# Shaping a nanobody against a PqqD family protein

The starting design is a 114-residue nanobody directed at a PqqD family protein from Vallitalea.

Target: MLITRKMGVIDRFEPEEEEYLLYDSNKNRIKILNKTGAYIWSLIPDNEFINVDDITNELNKKFDTQVGNEKIKEDAKLFVSDLIKGEVVVAREE

Starting design: QVQLVESGGGLVQAEGSLRLSCLVSGDVYNIEYMGWYRQAPGKQREFVARITGDGTKNYADSVRGRFTISKDNSKKTLYLQMGSLQPEDTAVYYCRLDSFTIYWGQGTQVTVSS

The two are predicted to dock like this:
């Protein structure tokens, strides 16, 4: 599955609350991410499509623990699916 | 869709006790922690307590020894047991769930009379 950021989604870091806001001006909706969710979001470009597997591979590099590897990959795929359902990420077939 | 719903707030006399509940509905993954925050009129929202996925608990200095956070995974419910309540504990109390997405509840009012 190939993914990219939807055009018109604005992101903003709120340092006092340590919250990362995604704003979709077309839907007038806000999604709030924690630090790890924001890191996953940072791996998704706005000018090209990438494979979802590239995200899970980068997560393995950053959070390289035996106990967490398979769980964080599974959870990251669920999170990307939610970003697609929330229409802040666009997906297409490979 | 994930929702957090707080309950158990109300009016209580100083030195009294309350137990707050936060029911989590919807499918949630990768919960890093759940917690309680509060906001008094004219003040910024402040941290009260949190519990991590492995059960580690942290408290703000102002509530340590008086408040106890706990969770029941089978009921998908977070609790805050508040004891020895004082008027300065008066606030709207919010449940927070910290996963990849941050969720906030709508809040429950706690009012402590002198």
């Amino acid at each position: 599955m190939l993914i990219t950021r939807k055009m018109g989604v604005i992101d903003r870091f709120e340092p006092e609350e340590e919250e990362y806001l995604l704003y979709d001006s077309n839907k007038n909706r806000i999604k709030i991410l924690n630090k790890t969710g924001a890191y996953i979001w940072s791996l998704i470009p706005d000018n090209e499509f990438i494979n979802v597997d590239d995200i899970t591979n980068e997560l393995n590099k950053k959070f390289d623990t035996q106990v967490g590897n398979e769980k964080i990959k599974e959870d990251a795929k669920l999170f990307v699916s939610d970003l697609i359902k929330g229409e802040v990420v666009v997906a297409r077939e490979e | 869709q994930v929702q957090l719903v707080e309950s158990g707030g109300g009016l209580v006399q100083a030195e009294g006790s309350l137990r707050l509940s936060c029911l989590v509905s919807g499918d949630v993954y990768n919960i890093e922690y759940m917690g309680w925050y509060r906001q008094a009129p004219g003040k910024q929202r402040e941290f009260v307590a949190r519990i991590t996925g492995d059960g580690t608990k942290n408290y703000a200095d102002s509530v340590r020894g008086r408040f106890t956070i706990s969770k029941d995974n089978s009921k998908k419910t977070l609790y805050l047991q508040m004891g020895s309540l004082q008027p300065e504990d008066t606030a709207v109390y919010y449940c927070r769930l910290d996963s990849f997405t941050i969720y906030w509840g709508q809040g429950t009012q706690v009012t402590v009379s002198s």

All structures and outcomes here are a model's predictions, not laboratory measurements. Numbering is sequential along each chain, not by an antibody scheme.

The binder's CDR3 loop runs along a target strand, making backbone hydrogen bonds with I32 and N34, and reaches the neighbouring helices. Its CDR1 loop meets the helix bearing the target's D75, L78, F79 and D82. Each candidate is made from and compared with the template, the best design so far.

## 1. What does I102F do in CDR3?

Result: It is predicted to be very harmful. The isoleucine rests against the target's E19, I32, L33 and N34. With phenylalanine the model cannot place the binder reliably, perhaps because the ring is too bulky.

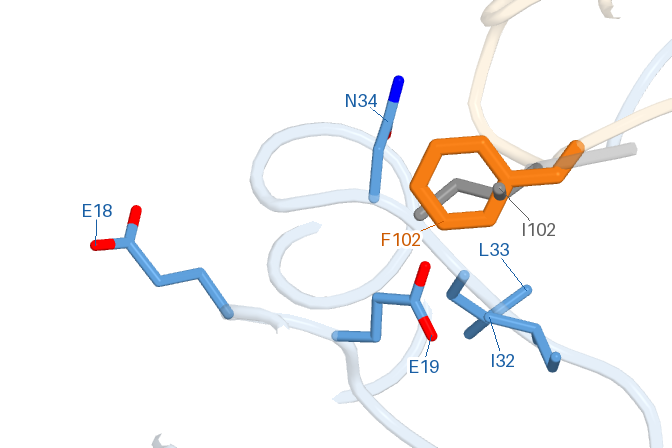
I102F near the target's E19, I32 and L33, with the old side chain gray, the new one orange and target residues blue. Only one of the repeated predictions is pictured each time, with dashes for its possible hydrogen bonds; the text goes by what most predictions agree on, which may be fewer bonds.

## 2. What about F100L, also in CDR3?

Result: The prediction is strongly harmful. The phenylalanine nestles among the target's T36, G37, I40, D75 and F79. Leucine, though hydrophobic, gives no dependable docking and may fill this pocket poorly.

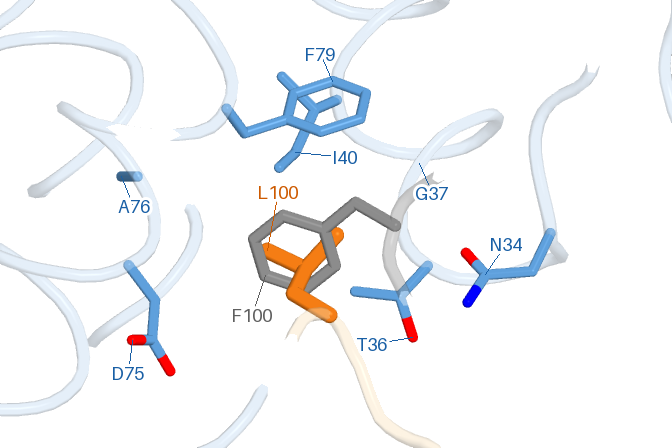
F100L among the target's T36, I40 and F79.

## 3. How do Y29W, R96K and F100P fare together?

Result: The trio is predicted to be harmful. In CDR1, tryptophan loses tyrosine's hydrogen bond to the target's D82, though the binder's T101 gains one. In CDR3, lysine keeps the salt bridge to the target's E19, while proline retains only F79 of the pocket contacts. No single substitution can be blamed.

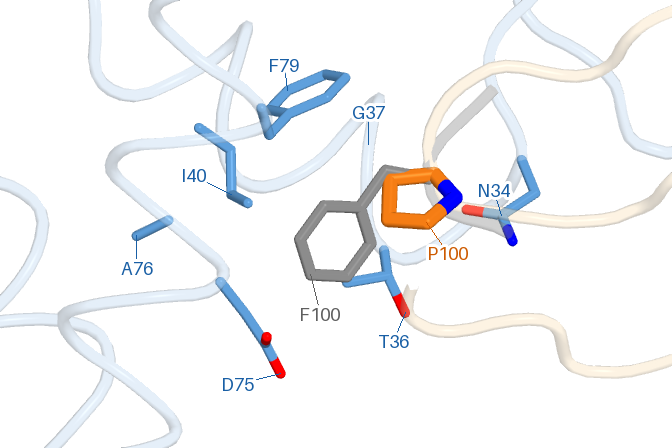
F100P beside the target's N34, I40 and F79.

## 4. What happens with I102K?

Result: This substitution is predicted to be very harmful. Lysine might pair with the target's E19, but no trustworthy complex emerges. A flexible, charged chain probably replaces isoleucine's compact hydrophobic surface badly.

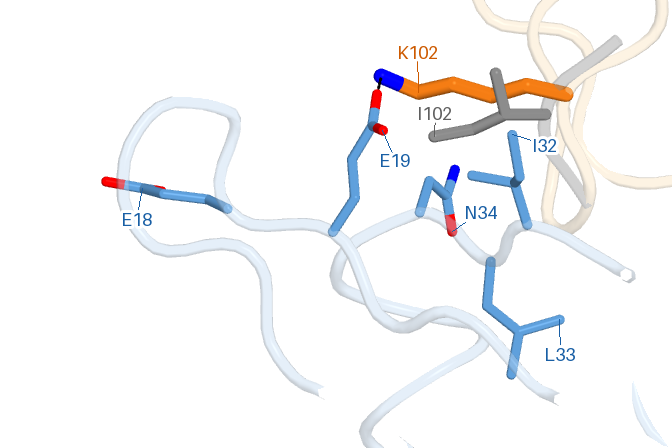
I102K near the target's E19, I32 and L33.

## 5. How does Y29D affect the design?

Result: It is predicted to be helpful and becomes the template. Aspartate touches only the target's D75, giving up L78, F79 and D82. The binder's T101 and Y103 now hydrogen-bond to D82, while its E32, D98 and W104 each lose a hydrogen bond. These mixed shifts do not clearly explain the gain.

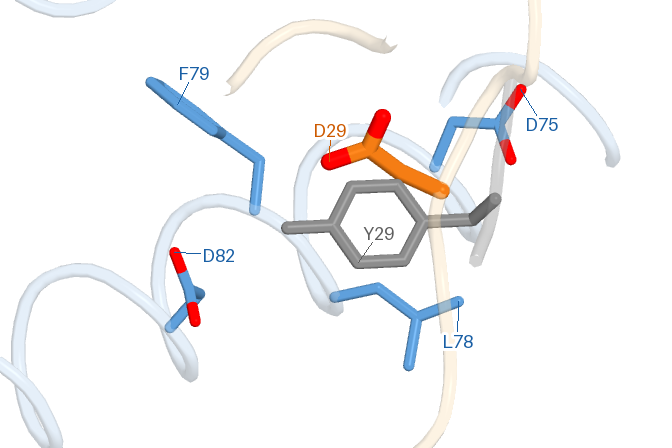
Y29D beside the target's D75, L78, F79 and D82.

## 6. What does T101V do in CDR3?

Result: A very harmful effect is predicted, with the binder's placement left uncertain. Threonine touches the target's K31 and hydrogen-bonds to D82. Valine is similar in size but lacks the hydroxyl, suggesting that polarity matters here.

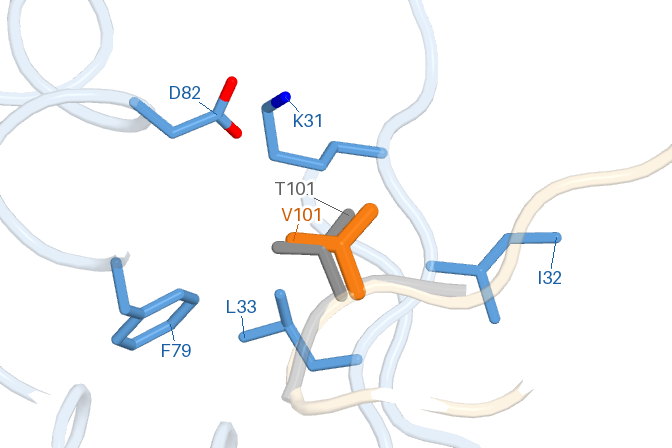
T101V near the target's K31 and D82.

## 7. What comes of combining D29R, R96K and T101E?

Result: The combination is predicted to be helpful, and all three carry forward. Arginine lies against the target's L78 and F79 and forms a salt bridge with D82. Glutamate trades threonine's D82 bond for a salt bridge with the target's K31 and touches L33. Lysine preserves the E19 bridge. Matching charges probably help, though this candidate cannot divide the credit.

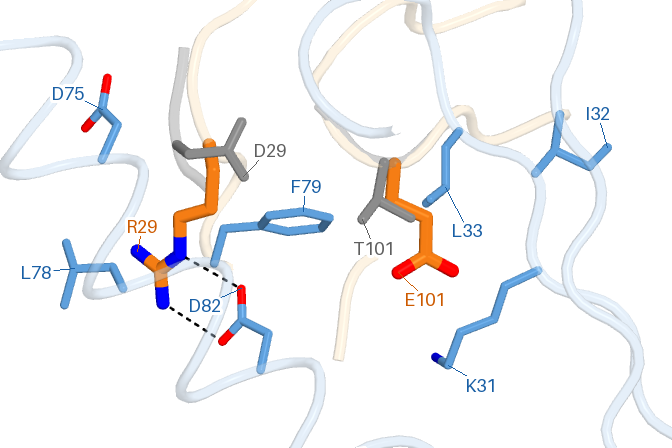
T101E and D29R with the target's K31, L33, F79 and D82.

## 8. How does E101Y compare?

Result: It is predicted to be very harmful. Tyrosine reaches further, adding the target's F79, D82 and L83, but forfeits the K31 salt bridge. The bridges from the binder's R29 and K96 also vanish. Extra contact apparently cannot replace these charge pairs.

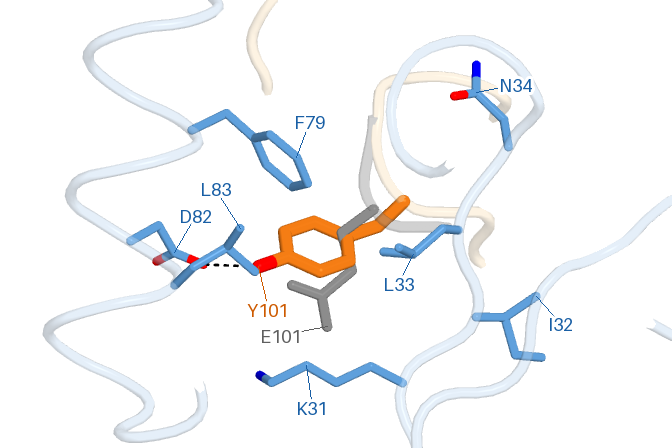
E101Y among the target's K31, F79, D82 and L83.

## 9. What if R29N, F100V and E101D come together?

Result: The set is predicted to be severely harmful, and the model settles on no reliable arrangement. All three side chains shrink, so they may fall short of the target's D82, pocket and K31 respectively. Their effects cannot be separated.

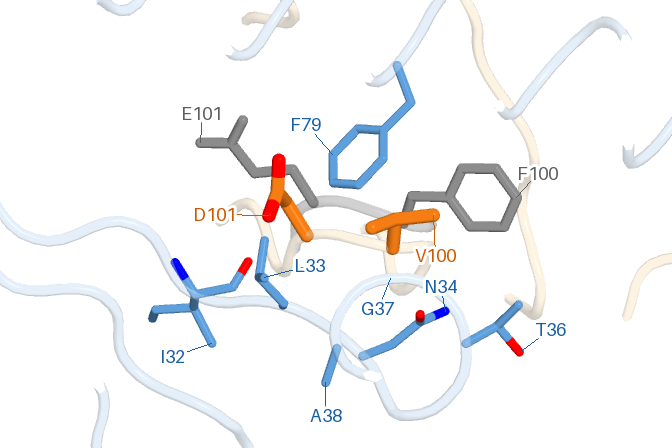
F100V and E101D, laid onto the template's pose, near the target's L33, T36 and F79.

## 10. What does R29Q change?

Result: Glutamine is predicted to be harmful. It keeps contact with the target's L78 but loses F79 and, being neutral, the D82 salt bridge.

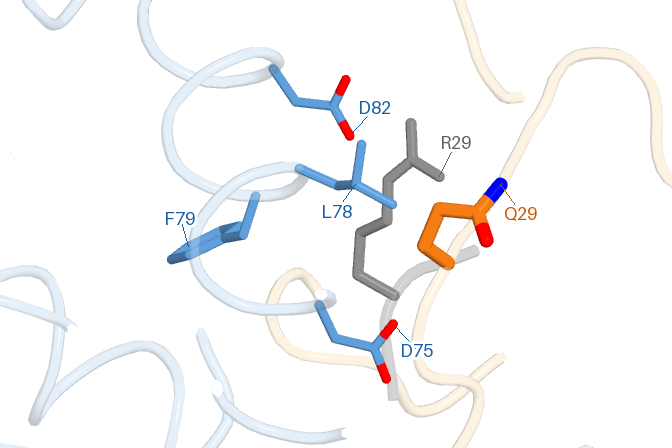
R29Q beside the target's L78, F79 and D82.

## 11. And R29V?

Result: The prediction is again harmful. The short valine touches only the target's D75, abandoning arginine's partners, and the binder's E101 loses contact with L33.

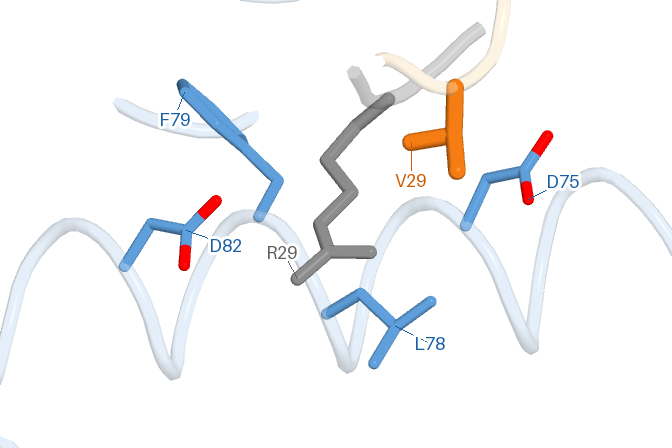
R29V near the target's D75 and D82.

## 12. How does R29F fare?

Result: It too is predicted to be harmful. The ring meets only the target's L78, and the binder's E101 again leaves L33. In this template, hydrophobic bulk seems a poor exchange for the D82 bridge.

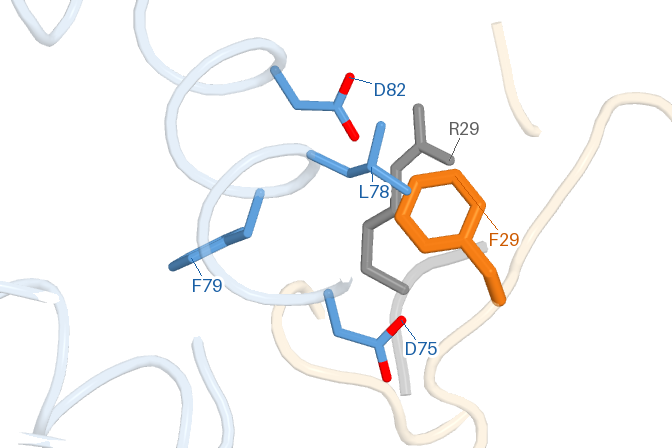
R29F beside the target's L78, F79 and D82.

## 13. What do R29Y, F100Y and E101Y do together?

Result: Three tyrosines are predicted to be very harmful. Y100 keeps the pocket contacts and adds the target's A76, but the salt bridges to D82, K31 and E19 all disappear. E101Y was already damaging alone, so this says little about Y100.

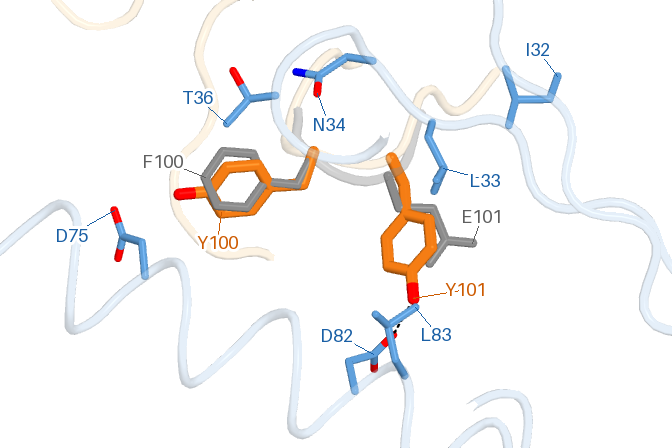
F100Y and E101Y near the target's L33, T36, D75 and D82.

## 14. What is the effect of I102R?

Result: It is predicted to be strongly harmful. Arginine bridges to the target's E19 and hydrogen-bonds to the E17 backbone, but loses L33. The binder's K96 loses its own E19 bridge, so the new pair seems merely to displace an existing one.

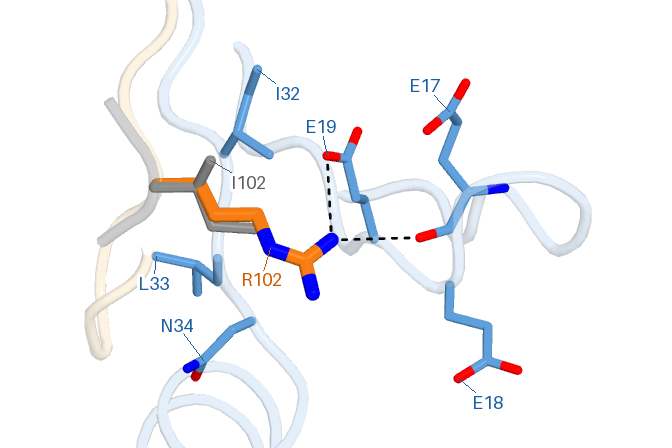
I102R near the target's E17, E19 and L33.

## 15. What happens on reverting with E101T?

Result: The reversal is predicted to be harmful. Threonine still touches the target's K31 but cannot form a salt bridge, and the binder's R29 loses its bridge to D82. This supports a contribution from glutamate in candidate 7.

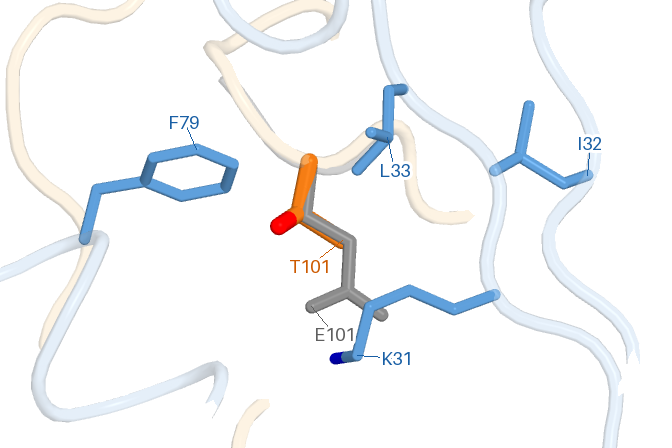
E101T beside the target's K31 and L33.

## 16. How about E101D?

Result: Aspartate is predicted to be very harmful. It keeps the salt bridge with the target's K31 but touches F79 instead of L33. The contacts hardly explain so large a loss, though glutamate's extra length may allow better geometry.

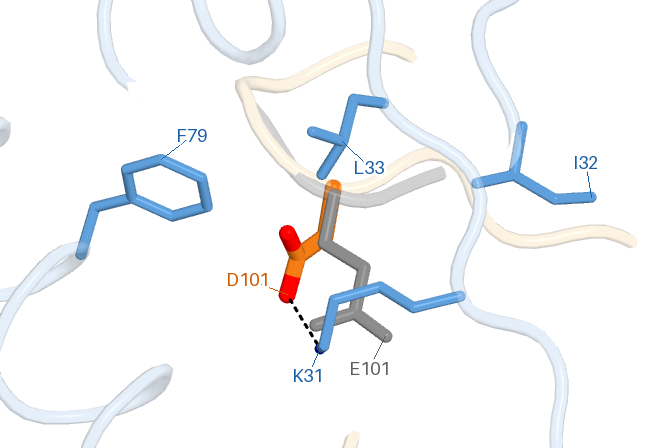
E101D near the target's K31, L33 and F79.

## 17. What does N30G do in CDR1?

Result: It is predicted to be helpful and joins the template. Asparagine touches and hydrogen-bonds to the target's D75, whereas glycine bonds to it through the backbone. The binder's E101 loses its L33 contact. Dropping the side chain may let the loop settle more easily against the helix.

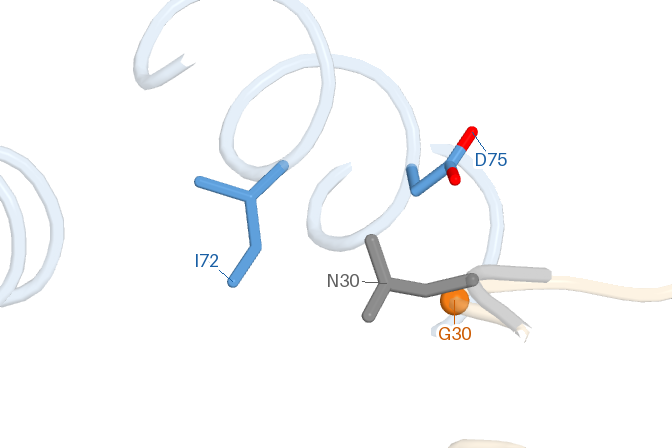
N30G beside the target's I72 and D75.

## 18. How does F100I compare?

Result: A very harmful outcome is predicted. Isoleucine keeps the backbone bond to the target's N34 but misses G37 and I72, which phenylalanine touches in this template. The binder's R29 also loses close contact with F79 and D82. The pocket seems to suit a flat ring.

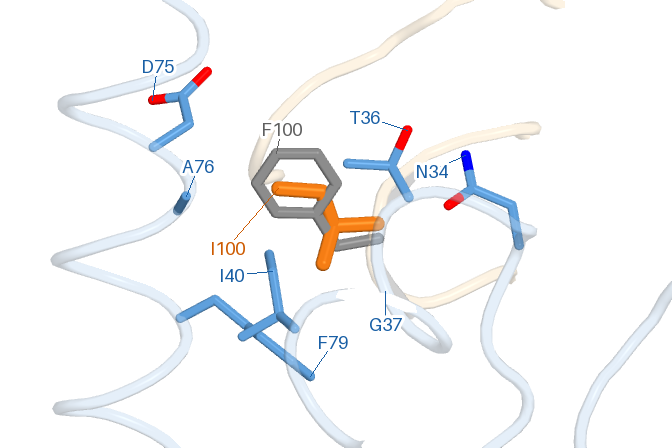
F100I among the target's G37, I40 and F79.

## 19. What does G30Y do?

Result: It is predicted to be very harmful. Tyrosine leans on the target's D75 without the backbone hydrogen bond, and the binder's R29 loses close contact with F79 and D82. The bulk may push CDR1 out of position.

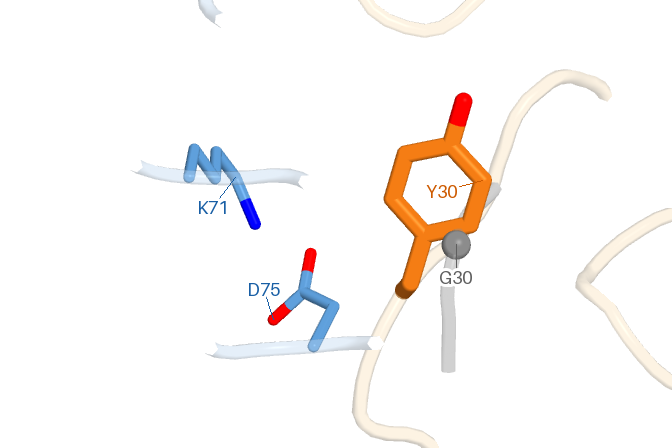
G30Y near the target's K71 and D75.

## What does this target want from a binder?

The best design is candidate 17, carrying Y29R, N30G, R96K and T101E. It is predicted to be far better than the start, with a confidently modelled interface.

Final design: QVQLVESGGGLVQAEGSLRLSCLVSGDVRGIEYMGWYRQAPGKQREFVARITGDGTKNYADSVRGRFTISKDNSKKTLYLQMGSLQPEDTAVYYCKLDSFEIYWGQGTQVTVSS

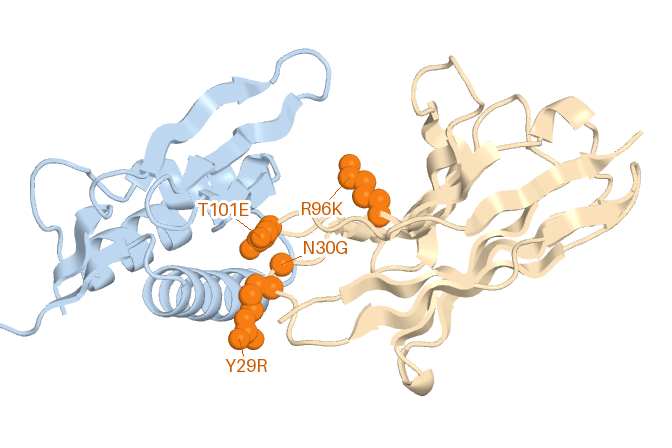
The final complex, with the target pale blue, the binder pale orange and side chains that differ from the start as orange spheres.

The predictions favor a CDR3 anchored by phenylalanine at 100, in the pocket around the target's G37, I40 and F79, and isoleucine at 102, against I32 and L33. Both also make backbone hydrogen bonds, while the binder's D98 and S99 bond to the target's N34.

Around this core, they favor complementary charges: arginine at 29 for the target's D82, glutamate at 101 for K31, and a positive residue at 96 for E19, although lysine was never compared with arginine in isolation. At 30 they favor glycine, its backbone bonded to the target's D75.

They disfavor aliphatic replacements at 100, phenylalanine or positive charges at 102, shorter or aromatic side chains at 101, neutral replacements for R29, and bulk at 30. Added contacts are not predicted to pay when they cost the existing salt bridges.